# Side-chain chemistry of a minibinder against UPF0235 protein AB198_00365

The site on UPF0235 protein AB198_00365, from the Patescibacteria group, posed a problem of mixed chemistry. Its strands, loops and short helical stretch presented nonpolar side chains, which favor burial, alongside charged and polar ones, which need water or a partner. A binder had to accommodate both.

Target sequence: MRIVVKVKPSSKKEGVERLTQSTLDLGLSKEMDVYKVLVKEPPVDGKVNRAVVKALSEYFEVSPSLITLIKGETSKNKVFEILK

Starting design, a helical minibinder of 93 residues: SRELERELRREERREEREFERLERRYERLAEENPGLDPENVPEAEIIYDQYDIVGDILDDLFDDPDFDEELFDQLIRIMEGAIGVLERLIRRQ

Co-folded model of the target and the binder:
């Protein structure tokens, strides 16, 4: 399963939120869902990426080893693959 | 090897043109409908956010020597969907 993630680093809150258009969601999320991930870590890529993997691991209830960064190593807009 | 490389470059150029066509379509819709500002139409904010996120990733994808065609196709469908929803919002205004 592949997902798109928009990262908000240096956030006061931690969390994972699925971005949906409940009134307008007529096919946008069929290919890949988009998530907003808030992390407290500063935008130093090694720290942010690890924090995002941890947050996704807890949210999807899968091992961090099954979550792979596919694209966007240094970008706030990332693609992850989750193997389950 | 030379022929395979030429074919891959032709395919990538076709994919870039497809992305650019969608960008022009989106830009035209935005130019023709200034009232679709998120302050006036809150639903548009979600569409603009998804479009911007996906467009940024697509830009990075074209610079990657290991071009992921499956990921390109998935992102293009999201972008097409976002444009389609935006067109429906315009008709409701």
């Amino acid at each position: 399963m592949r997902i798109v993630v928009k990262v908000k680093p240096s956030s006061k809150k931690e969390g994972v939120e699925r971005l949906t258009q409940s009134t307008l969601d007529l096919g946008l999320s069929k290919e890949m869902d988009v998530y907003k991930v808030l992390v407290k870590e500063p935008p130093v890529d090694g720290k942010v990426n690890r924090a995002v993997v941890k947050a996704l691991s807890e949210y999807f209830e899968v091992s961090p080893s099954l979550i792979t960064l596919i694209k966007g190593e240094t970008s706030k807009n990332k693609v992850f693959e989750i193997l389950k | 090897s030379r022929e395979l490389e030429r074919e891959l470059r032709r395919e990538e150029r076709r994919e870039e043109r497809e992305f650019e066509r969608l960008e022009r379509r989106y830009e035209r819709l935005a130019e023709e409908n200034p009232g679709l500002d998120p302050e006036n139409v809150p639903e548009a904010e979600i569409i603009y956010d998804q479009y911007d996120i996906v467009g940024d990733i697509l830009d990075d994808l074209f610079d990657d020597p290991d071009f992921d065609e499956e990921l390109f196709d998935q992102l293009i469908r999201i972008m097409e969907g976002a444009i389609g929803v935006l067109e429906r919002l315009i008709r409701r205004q």

All structures and binding effects described here were computed, not measured. Each round made substitutions in the best design so far and was judged against it.

## Round 1: I to T at position 53, Q to F at position 74

Predicted engagement of the target by this variant intensified. In the binder's third helix, Q74 had rested against target M32, whereas F74 lay across target R2, I3 and V4. In the second helix, T53 kept isoleucine's contact with target N77 but lost target K6, which formed a salt bridge with binder D49. Binder L71 and L75 eased away from target M32.

An aromatic ring covering a strand was a plausible source of the gain, although neither substitution was tested alone. Both were carried forward.

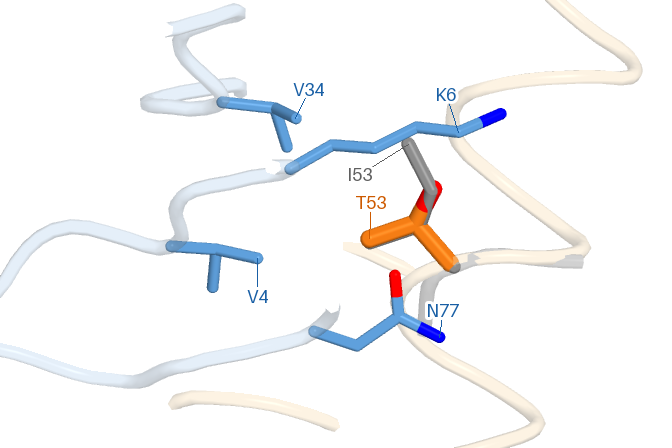
I to T at position 53 beside target V4, K6, V34 and N77, with the old side chain gray, the new one orange and target residues blue. Here and below, any dashes link polar atoms that lie close in one sampled model; the text counts only contacts that most of the models share.

## Round 2: T to D at position 53

This substitution probably impaired binding severely, according to the prediction. T53 had packed against target N77, but the variant could not be placed reliably on the target. Despite the nearby positive charge of target K6, stripping water from a carboxylate here may have cost too much. Threonine stayed.

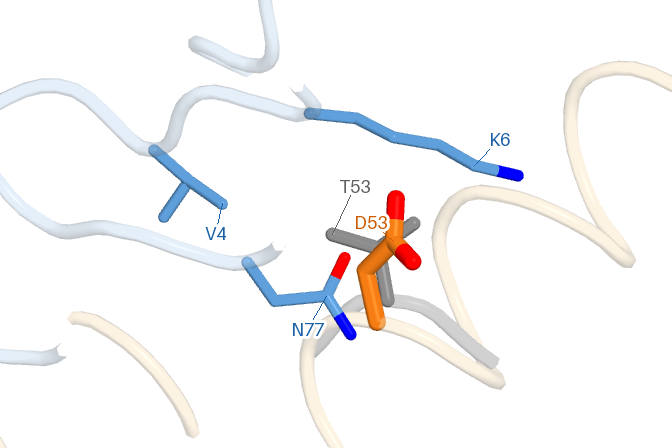
T to D at position 53, overlaid on the earlier pose, with target V4, K6 and N77.

## Round 3: T to N at position 53

Following this substitution, the binder was expected to hold the target far less tightly. No dependable arrangement emerged to show what replaced the contact with target N77. Since neutral asparagine also fared badly, charge alone seemed an insufficient explanation. Both N and D lack threonine's methyl group and branching next to the backbone, which may have supported packing. Threonine again stayed.

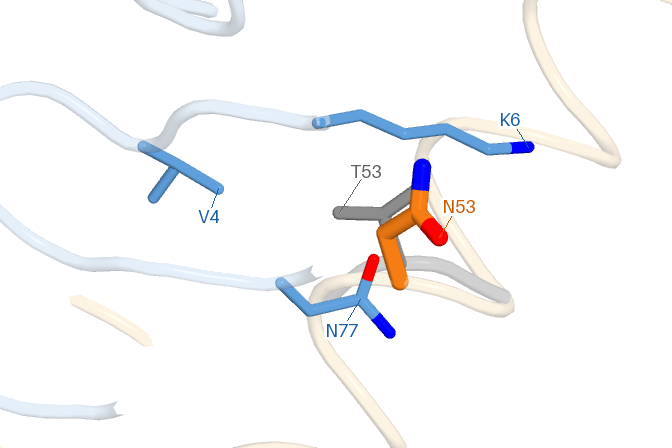
T to N at position 53, superimposed on the earlier pose, with target V4, K6 and N77.

## Round 4: L to Y at position 71, I to K at position 78

In a word, the predicted result was worse, and by a wide margin. In the binder's third helix, L71 had packed against target K71 and V79, while I78 had grazed target V4, E31 and M32. The variant's placement was uncertain. A bulky ring, a charge near nonpolar residues, or both could have been responsible, and neither was kept.

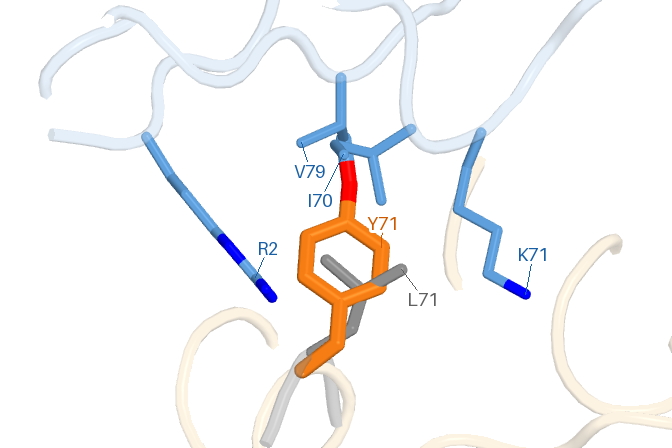
L to Y at position 71, with target R2, I70, K71 and V79.

## Round 5: L to M at position 75

This variant was classed as affinity-lowering in the prediction. L75, in the binder's third helix, had only brushed target V4 and V79. Methionine settled against target V4, and binder L61 met target K71, but the salt bridge from binder D68 to target R2 disappeared. That loss may have outweighed the added packing, and leucine remained.

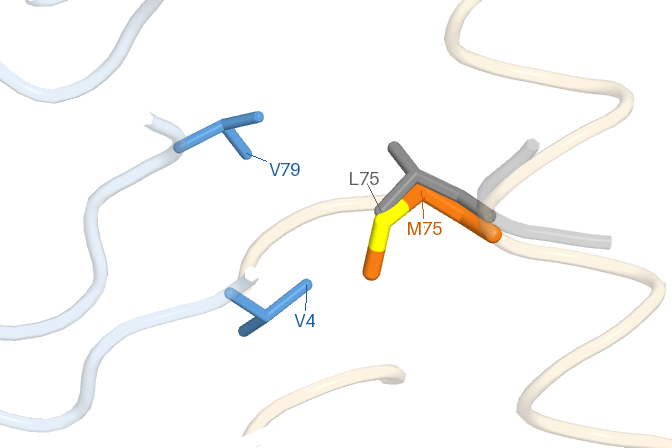
L to M at position 75, with target V4 and V79.

## Round 6: D to E at position 49

Modelled engagement of the target strengthened with this substitution. In the binder's second helix, D49 had packed and paired with target K6. Glutamate preserved those contacts, added a salt bridge to target K36 and touched target L19. Its extra methylene apparently gave the acid enough reach for both lysines. E49 was carried forward.

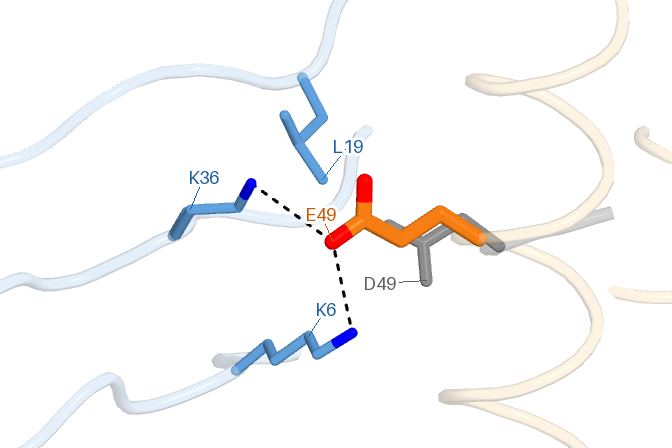
D to E at position 49, with target K6, L19 and K36.

## Round 7: D to Q at position 68

By the computed result, this substitution probably weakened binding greatly. D68, in a binder loop, had formed a salt bridge with target R2, and the variant had no trustworthy bound arrangement. Glutamine is longer and uncharged, so the result suggested that the charge pair was an anchor. Aspartate was retained.

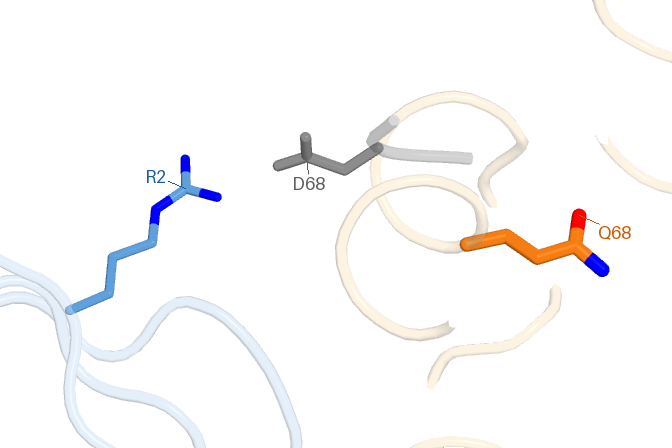
D to Q at position 68, overlaid on the earlier pose, with target R2.

## Round 8: V to T at position 85, L to H at position 89

After these substitutions in its third helix, the binder was predicted to bind less tightly. V85 had contacted target Q21, L26 and L28. Threonine instead hydrogen-bonded to target Q21 and lay against target L24 and D25. H89 reached target L24, where leucine had lacked a stable partner.

The new contacts perhaps failed to repay the lost packing on target L26 and L28, but the two effects could not be separated. Both substitutions were dropped.

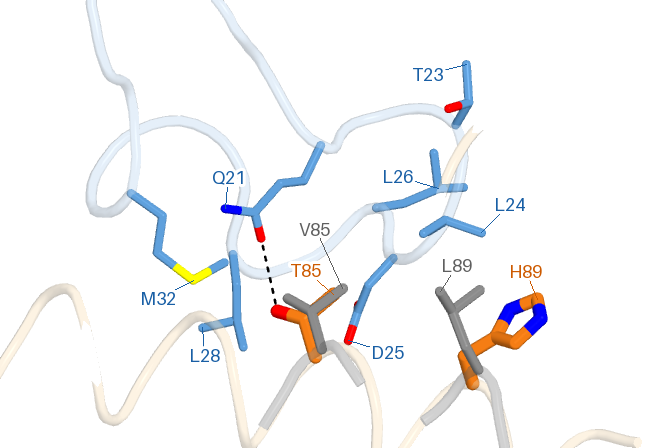
V to T at position 85 and L to H at position 89, with target Q21, T23, L24, D25, L26, L28 and M32.

## Round 9: I to D at position 46

The word for this prediction was neutral. In the binder's second helix, I46 had skimmed target L19, T20 and S22. Aspartate skimmed only the last of these, and the binder sat differently on the target. There was apparently little packing to lose. The substitution was not adopted.

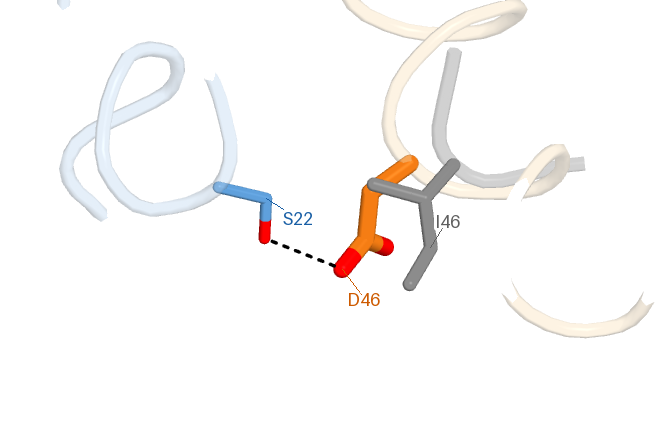
I to D at position 46 near target S22, with the old binder overlaid on the new pose.

## Round 10: D to S at position 64

This variant was rated affinity-preserving in the computation. The salt bridge from binder loop residue D64 to target K71 became a hydrogen bond from serine, suggesting that a neutral polar partner sufficed for this lysine. The best design so far kept D64.

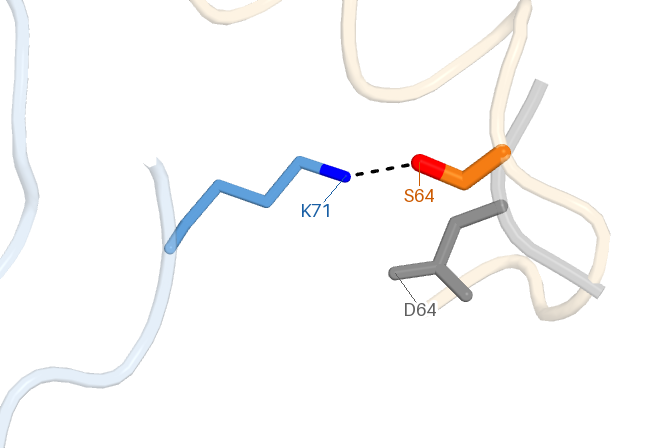
D to S at position 64, with target K71.

## Round 11: E to R at position 49

Predicted engagement of the target waned sharply. Glutamate had bridged target K6 and K36, whereas the arginine variant yielded no credible complex. Repulsion between a positive side chain and the two lysines was the likely reason. E49 stayed.

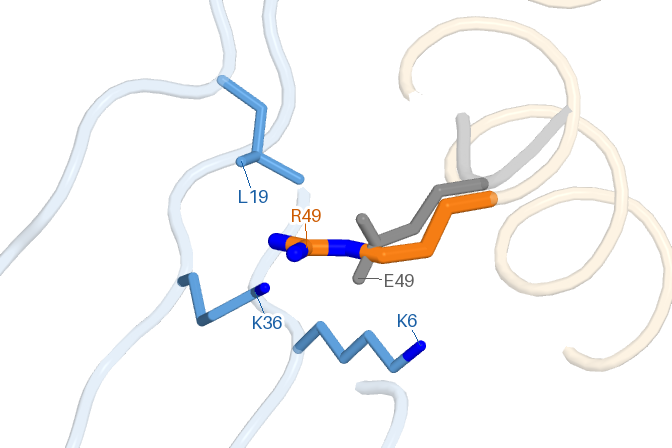
E to R at position 49, superimposed on the earlier pose, with target K6, L19 and K36.

## Round 12: E to D at position 43, D to G at position 68

This pair probably impaired binding, as modelled. E43, in the binder's second helix, had rested on target T23, and D68 had paired with target R2. Neither replacement held a lasting contact. Binder E49 also lost its bridge to target K6, and binder L71 its packing on target K71.

The result fitted a need for an acid at position 68, though shortening residue 43 may have contributed. Neither substitution was kept.

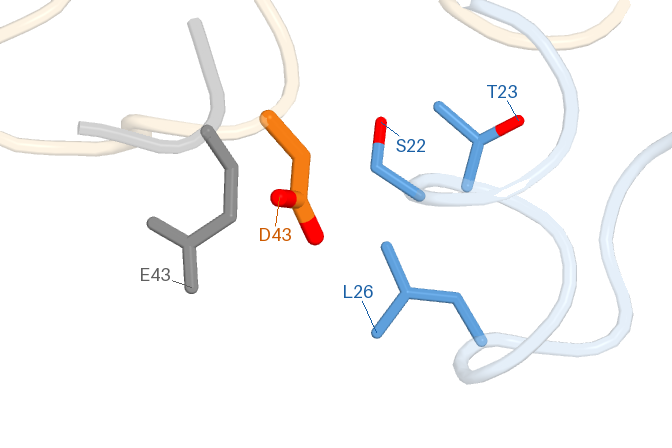
E to D at position 43, with target S22, T23 and L26.

## Round 13: R to V at position 92

Following this substitution, the binder was expected to bind about as tightly as the best design so far. Near the end of its third helix, R92 had made only glancing contact with target T23, and valine found no consistent partner. Little seemed to depend on this position in that design, and arginine remained.

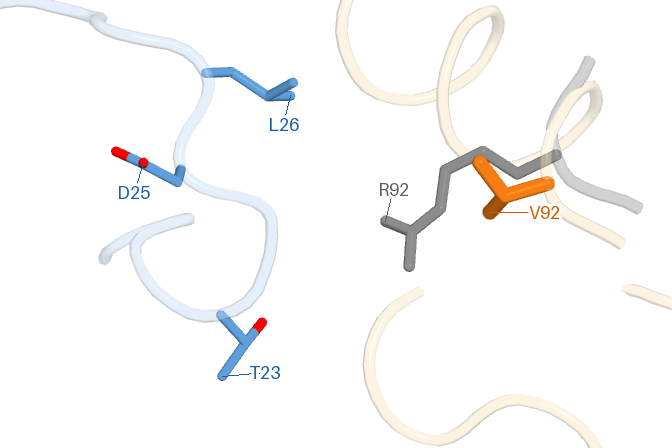
R to V at position 92, with target T23, D25 and L26.

## Round 14: L to Q at position 61, G to M at position 81

Summed up in a word, the computed effect was neutral. Residue 61, in the binder's second helix, only grazed target K71 in either form. In the third helix, M81 packed against target L28 and M32, which glycine had scarcely reached.

Packing grew elsewhere too, but binder E49 lost its bridge to target K36, and binder D56 its hydrogen bond to target N77. Gains and losses may have cancelled, and the pair was set aside.

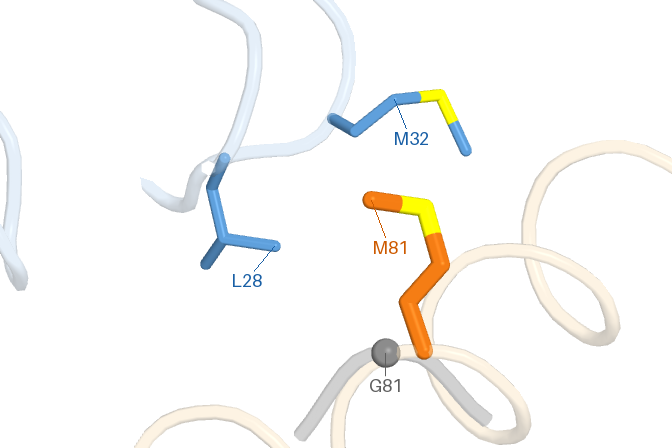
G to M at position 81, with target L28 and M32.

## Round 15: T to I at position 53, V to L at position 85

This variant was predicted to be affinity-enhancing. I53 contacted target K6 and V34 in addition to threonine's partner, target N77. L85 kept target L26 and L28 while giving up target Q21. Binder I46, I47 and Q50 gained packing on target T23, L24 and L19, respectively, although binder E49 lost its bridge to target K6.

Greater nonpolar coverage could explain the improvement, with each substitution's share unknown. Both were carried forward.

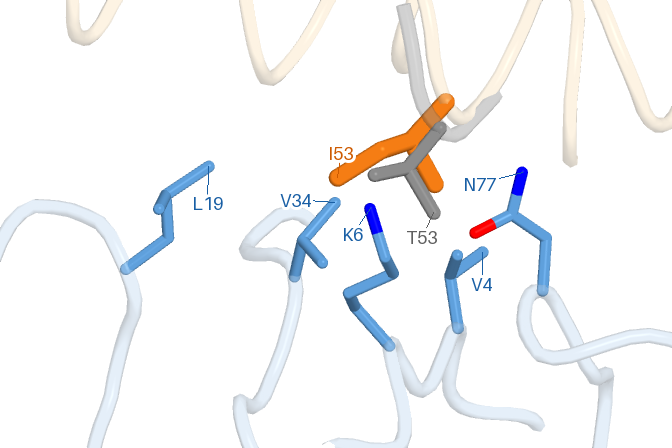
T to I at position 53, with target V4, K6, L19, V34 and N77.

## Round 16: Q to I at position 50

Computed engagement of the target intensified. In the binder's second helix, Q50 had touched target L19 and hydrogen-bonded to the backbone of target M32. Isoleucine gave up that bond and packed against target L19, M32 and V34. Binder I78 also reached target V34, while binder E43 and I46 shed some contacts.

This nonpolar cluster apparently suited a hydrocarbon better than an amide. I50 was kept.

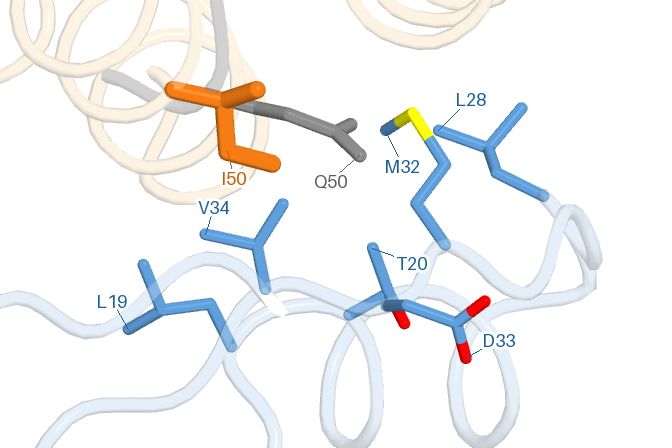
Q to I at position 50, with target L19, T20, L28, M32, D33 and V34.

## The resulting design

The best design overall came from round 16, with predicted binding far better than that of the start. It differed by D to E at position 49, Q to I at position 50, Q to F at position 74 and V to L at position 85. Position 53 had returned to isoleucine.

Final sequence: SRELERELRREERREEREFERLERRYERLAEENPGLDPENVPEAEIIYEIYDIVGDILDDLFDDPDFDEELFDFLIRIMEGAIGLLERLIRRQ

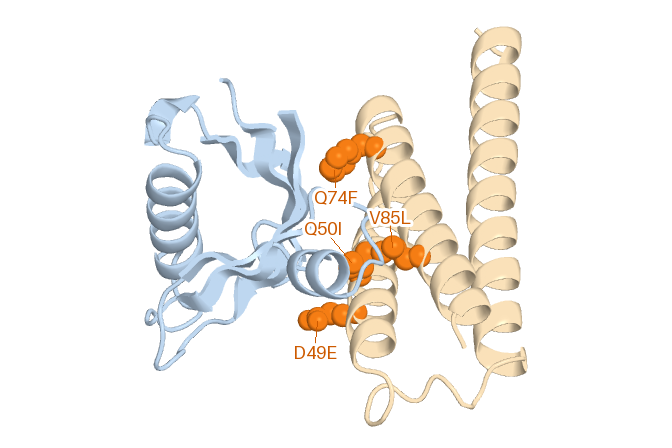
The whole final complex, with the target pale blue, the binder pale orange and side chains that differ from the start as orange spheres.

## What this target wants from a binder

The predictions favored broad nonpolar packing from two helices. In the confidently modelled final interface, binder I50 covered target L19, M32 and V34, while binder I53, I57, L71, F74 and I78 lay against the target's strands. Binder L85 met target L28, K30 and M32. Isoleucine at position 50 had support from a single substitution, whereas the aromatic ring at 74 and leucine at 85 were assessed only within pairs.

Around that packing, the predictions favored acids facing basic residues, especially glutamate at position 49 for target K36 and aspartate at 68 for target R2. Binder E70 also paired with that arginine, and binder D56 hydrogen-bonded to target N77. Position 64 accepted either aspartate or serine.

The predictions argued against D or N at position 53, arginine at 49, methionine at 75 and removal of the acid at 68. They also disfavored the binder combinations Y71 with K78 and T85 with H89. Added packing did not reliably improve predicted binding when existing polar contacts were lost along with it.